User: The target is the ArnR1-like winged helix-turn-helix domain-containing protein from a Nitrososphaerota archaeon.

Target sequence: MIRRSKLEVFMDIMKVVAEEREMRRTRIMYKANLAWKVLNEALDSMEKRGMLQSEETPSGVFVKLTPTGKEILDRFCEVESVFVERTDAAIQLMYPTTKMNALR

Starting nanobody, numbered sequentially: QVQLQESGGGLVQAGGSLRLSCAASGNISSIVLMGWYRQAPGKEREFVAGIDDAGPMYADSVKGRFTISRDNAKNTVYLQMNSLKPEDTAVYYCAAHIARGYSDYWGQGTQVTVSS

The two are predicted to dock like this:
Amino acid sequence: MIRRSKLEVFMDIMKVVAEEREMRRTRIMYKANLAWKVLNEALDSMEKRGMLQSEETPSGVFVKLTPTGKEILDRFCEVESVFVERTDAAIQLMYPTTKMNALR
Amino acid sequence: QVQLQESGGGLVQAGGSLRLSCAASGNISSIVLMGWYRQAPGKEREFVAGIDDAGPMYADSVKGRFTISRDNAKNTVYLQMNSLKPEDTAVYYCAAHIARGYSDYWGQGTQVTVSS
């Protein structure tokens, strides 16, 4: 396993949280594949930076992206797409194993 | 403090079943998630299944084969493991995740061995 950088962890968390309007920390842990302490320390750091916020409810603690967090995620995904080769059926059929695997 | 008592591991033939149990005692009101992790020789520990107030969660590798459940009266979680495969061989650890301080408590682990 290649250990994710702190930036990669933050982006993975934001991608996961963005899948729904709000998400429980326990669900984020599973979806981002993070240890409980690592996840919660990252979430606290991101909240301190204004990228997400936590809400306590009777049914649990939920996390959502702030407008700033969503903007950062959108910009990151835009930059990311420049460096990742497109994967569609035609390209994969022409270059089935070597080029596509190297980009992962 | 939270104490976790595991049981139910052992040796089983491929295609067989085992049920793991984990009883929690101590300051259990602070637990937000209980579940199971496993560690195979030479591999990192990985999440298997967990249960919180919204229900169960499963790693993709065990979905459809494993079922986690909770008996709130006994503060015990169970992992029913069906259709076991040799790759399920590992030490299985019960874990309790705490909101306060993001602390984790772990059982001692129970060996599950699946022979082909």

Advisor: All structures and binding outcomes here come from computer prediction, not measurement.

User: Does H97Y+Y102T make the binder less effective?

Advisor: Yes, far less effective, as predicted. In CDR3, His97 rests on target Trp36, while Tyr102 lies against target Asn40 and Asp44, hydrogen-bonding to the latter. Threonine probably lacks that reach, but the mutant has no reliable pose, and either edit could be responsible. The start remains the parent sequence.

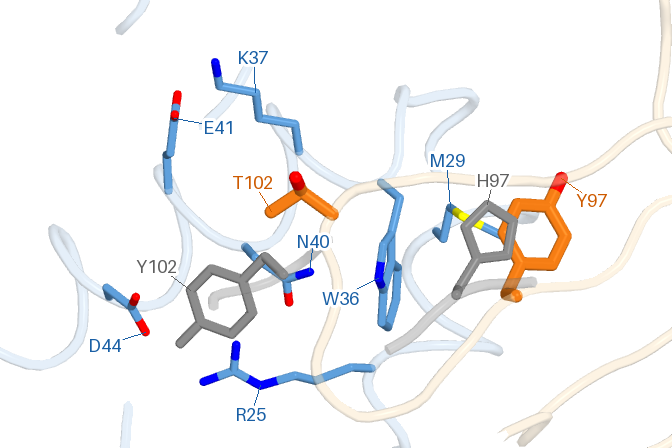
H97Y+Y102T near target Trp36, Asn40 and Asp44, with old side chains gray, new ones orange and target residues blue. Here and below, any dashes link polar atoms that lie close in one sampled model; a bond that most other predictions lack is treated as absent in the text.

User: Rate L33I+Y102F as positive, negative or null for affinity.

Advisor: Strongly negative, most likely, again without a dependable pose. Isoleucine reshapes CDR1's Leu33, which touches target Thr26 and Met29. Phenylalanine lacks Tyr102's hydroxyl, plausibly forfeiting the bond to target Asp44.

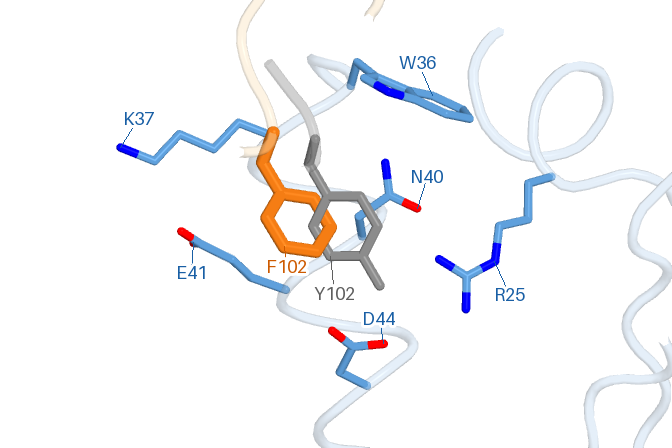
Y102F near target Asn40 and Asp44.

User: How does I98V+A99E affect binding strength?

Advisor: Predicted strength is essentially unaffected. Val98 keeps Ile98's hydrogen bond to target Trp36, which uses the binder's backbone. Ala99 has no steady contact, and Glu99 only grazes target Arg25 and Trp36. Neither edit is kept.

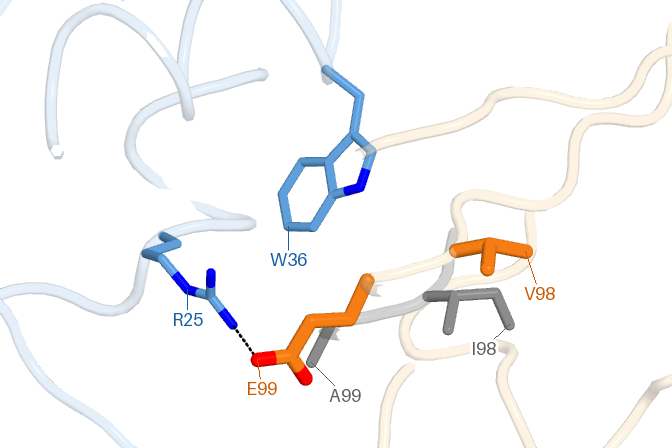
I98V+A99E near target Arg25 and Trp36.

User: Does D52N+A54G leave affinity intact?

Advisor: No, predicted affinity drops sharply, and the pose becomes uncertain. In CDR2, Asp52 hydrogen-bonds to target Thr26 and Ala54 touches target Arg24. Asparagine removes a negative charge near target arginines, and glycine removes a methyl group; either might matter.

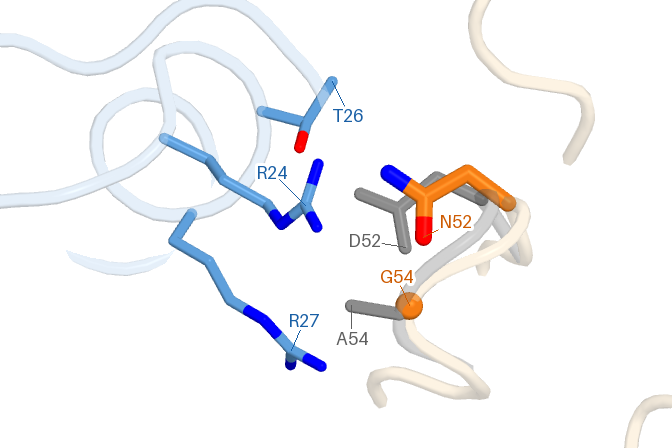
D52N+A54G laid onto the parent's pose, near target Arg24, Thr26 and Arg27.

User: Does L33V+A54G do anything to binding?

Advisor: Yes, it strengthens predicted binding and becomes the parent sequence. Val33 keeps leucine's contact with target Thr26 but trades Met29 for Tyr30, perhaps a better fit for a shorter side chain. Gly54 merely brushes target Arg24. Its acceptance here suggests D52N causes the previous loss.

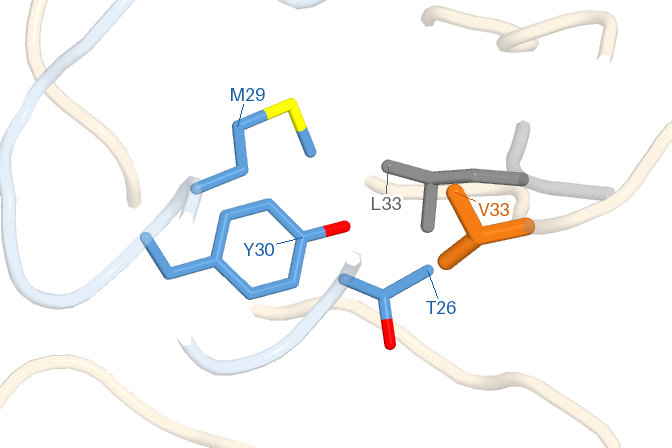
L33V near target Thr26, Met29 and Tyr30.

User: Gain, loss or no change from I98M+G101R?

Advisor: No real change is predicted, so the parent sequence stays. Met98 retains the backbone bond to target Trp36, and Arg101, like glycine, hardly meets target Lys37. Asp52 gains a salt bridge with target Arg24 while Val33 loses target Tyr30, possibly cancelling out.

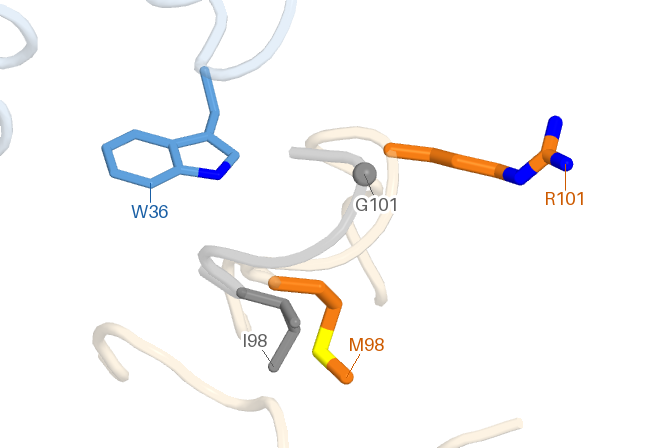
I98M+G101R near target Trp36.

User: Does I98V+A99Y make the binder less effective?

Advisor: No, more effective in the prediction, and it becomes the parent sequence. Val98 preserves the backbone bond. Where Ala99 only skims target Trp36, tyrosine reaches target Arg25 and Val61. That added packing is the likelier cause, though neither edit is tested alone.

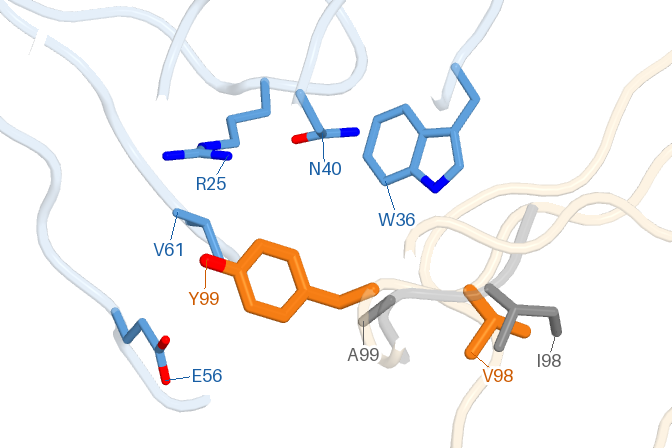
I98V+A99Y near target Arg25, Trp36 and Val61.

User: Is G55V+Y99E positive, negative or null?

Advisor: Positive, most likely, and both edits carry forward. Glu99 replaces tyrosine's packing with a salt bridge to target Arg25. In CDR2, Gly54 and position 55 lose backbone bonds to target Arg27, but Val55 settles against target Arg24. Asp52 adds packing on target Arg24 and Thr26, plus a salt bridge to that arginine. Glu99 makes no such bridge in I98V+A99E, so its value probably depends on its surroundings.

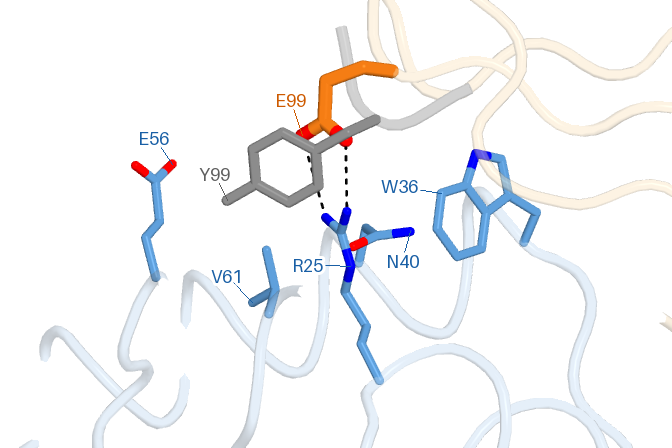
Y99E near target Arg25 and Val61.

User: What is the impact of G50I+E99I?

Advisor: Predicted binding strength decreases greatly. CDR2's Gly50 barely meets target Tyr30, whereas Ile50 presses on target Thr26. Ile99 exchanges the salt bridge for packing on target Trp36, which the binder's Asp104 also gains and Val32 loses. The extra hydrophobic contact apparently cannot replace the charge pair, though bulk at 50 may also hurt.

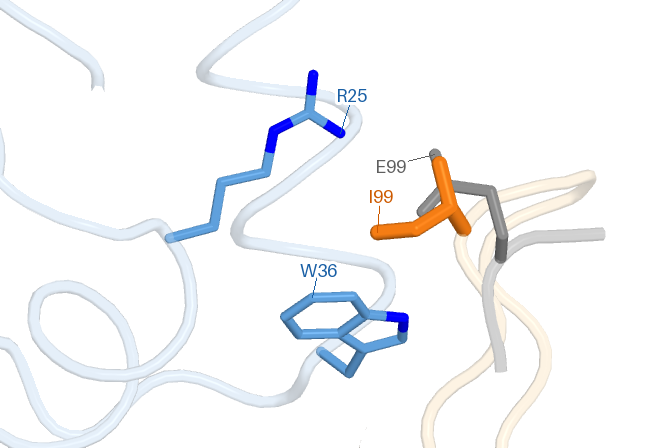
E99I near target Arg25 and Trp36.

User: Does affinity survive D53Y+M57D?

Advisor: Yes, predicted affinity is about the same, and the parent sequence stays. In CDR2, Asp53 grazes target Arg24 and Ser59, while Tyr53 lies along target Pro58, Ser59 and Gly60. Asp57 keeps methionine's contacts with target Arg27 and Tyr30 and pairs with the arginine's charge, but loses target Thr26, perhaps an even trade.

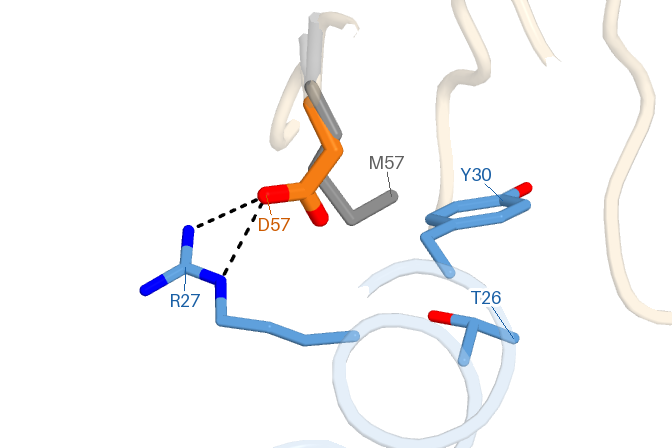
M57D near target Thr26, Arg27 and Tyr30.

User: Does V33L+D104E do anything at all?

Advisor: Yes, it weakens predicted binding. Leu33 keeps target Thr26 but loses Tyr30, consistent with valine fitting better. In CDR3, Glu104 turns aspartate's faint contact with target Trp36 into packing and a hydrogen bond to its backbone, yet the mutant still falls behind.

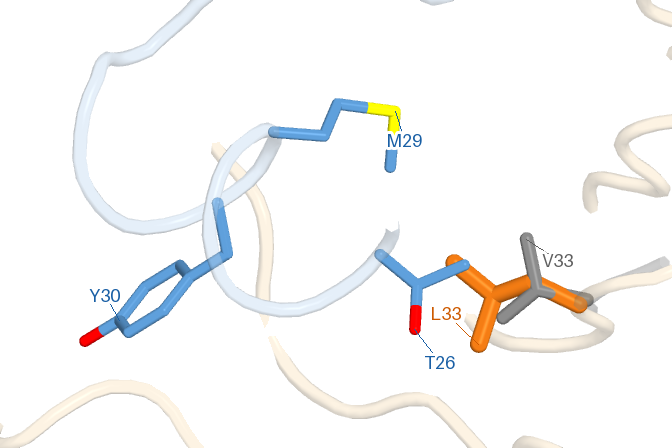
V33L near target Thr26, Met29 and Tyr30.

User: Gain, loss or no change from D53E+E99R?

Advisor: A large predicted loss. Glu53, like aspartate, only skims target Arg24 and Ser59, now also Gly60. Arg99 puts a positive charge beside target Arg25, so repulsion replacing attraction is the probable cause.

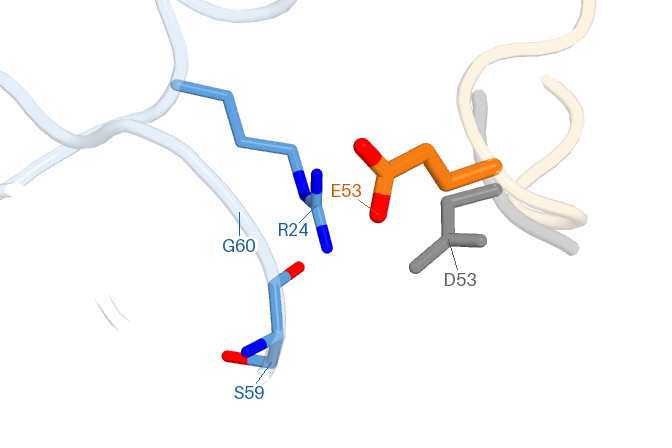
D53E near target Arg24, Ser59 and Gly60.

User: Is the binder less effective with V32D+H97Y?

Advisor: Yes, far less, by prediction. CDR1's Val32 sits against target Trp36, but Asp32 finds no steady partner, and Asp52 loses packing on target Arg24. A charge probably suits that aromatic surface poorly. Tyr97 keeps histidine's contacts with target Met29 and Trp36, although its presence in an earlier weak mutant leaves it suspect.

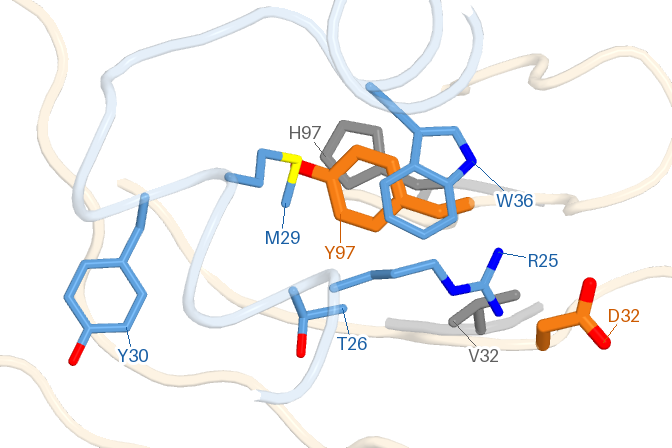
V32D+H97Y near target Met29 and Trp36.

User: How would you rate D52W+S103K?

Advisor: Strongly negative, most likely, with no trustworthy pose. Bulky, neutral tryptophan cannot reproduce Asp52's salt bridge to target Arg24 and probably disrupts its hydrogen bond to target Thr26. CDR3's Ser103 scarcely touches target Trp36, so it has less to lose.

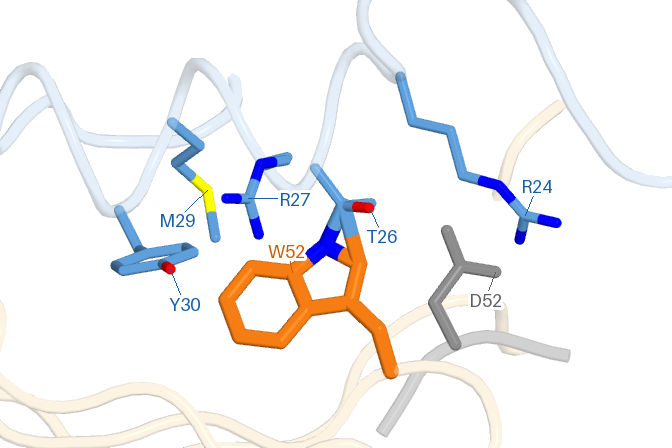
D52W near target Arg24 and Thr26.

User: What does E99F+S103D do to binding strength?

Advisor: It decreases steeply in the prediction. Phe99 lies against target Arg25 without a salt bridge, and Val32 loses target Trp36. Asp103, like serine, only brushes that tryptophan. The missing charge pair is again a plausible cause.

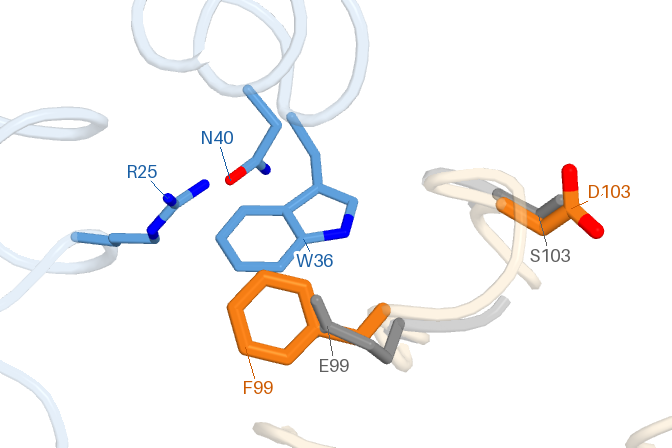
E99F+S103D near target Arg25 and Trp36.

User: Does D53Y+S103K leave affinity intact?

Advisor: Yes, predicted affinity holds, and the parent sequence stays. Tyr53 again covers target Pro58, Ser59 and Gly60 without evident benefit, and Lys103 remains marginal to target Trp36. This points to D52W as the trouble in D52W+S103K.

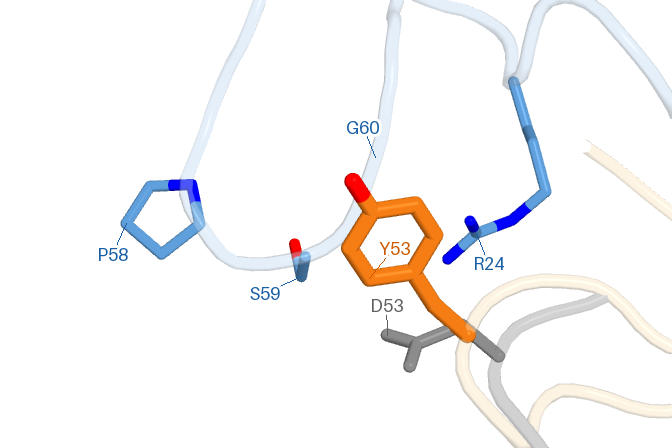
D53Y near target Pro58, Ser59 and Gly60.

User: Does V32Y+E99Q change binding?

Advisor: Yes, it greatly weakens predicted binding. Tyr32 keeps valine's contact with target Trp36 and adds Thr26. Gln99, shaped like glutamate but uncharged, only grazes target Arg25, Trp36 and Asn40. That suggests charge matters, though tyrosine's bulk may contribute.

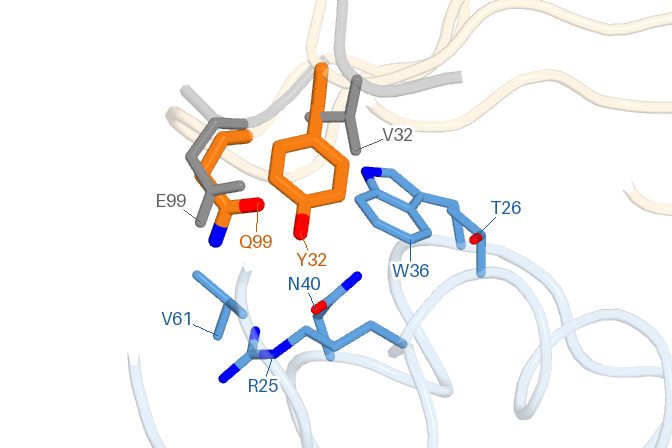
V32Y+E99Q near target Arg25, Thr26 and Trp36.

User: Which design is best overall?

Advisor: The one carrying L33V+A54G+G55V+I98V+A99E, predicted to bind far better than the start, with a confidently modelled interface.

Final sequence: QVQLQESGGGLVQAGGSLRLSCAASGNISSIVVMGWYRQAPGKEREFVAGIDDGVPMYADSVKGRFTISRDNAKNTVYLQMNSLKPEDTAVYYCAAHVERGYSDYWGQGTQVTVSS

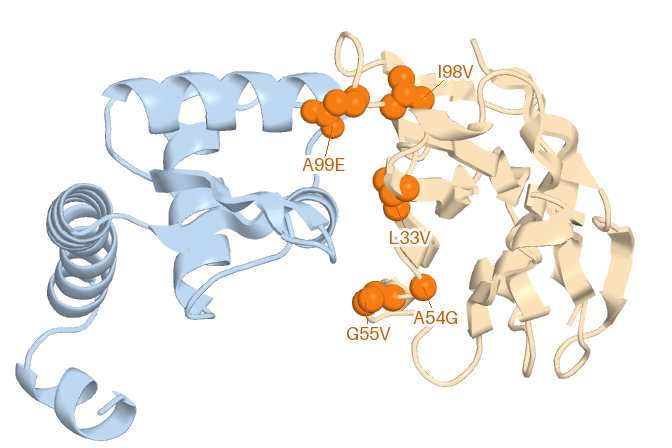
The final complex, with the target pale blue, the binder pale orange and side chains that differ from the start as orange spheres.

User: What does this target want from a binder?

Advisor: The predictions favor acidic side chains facing its arginines: Asp52 for target Arg24 and Thr26, and Glu99 for target Arg25. They also favor compact hydrophobic ones: Val32 on target Trp36, Val33 on target Thr26 and Tyr30, and Val55 on target Arg24. His97 packs against target Met29 and Trp36, and Tyr102 hydrogen-bonds to target Asp44. Position 98 bonds through its backbone and accepts isoleucine, valine or methionine, while 53, 57 and 101 tolerate the changes tried.

Since every mutant pairs two edits, individual effects remain inferences. Still, the predictions argue against removing the charge at 52 or 99, replacing His97 or Tyr102, putting charge or bulk at 32, and enlarging 33 or 50.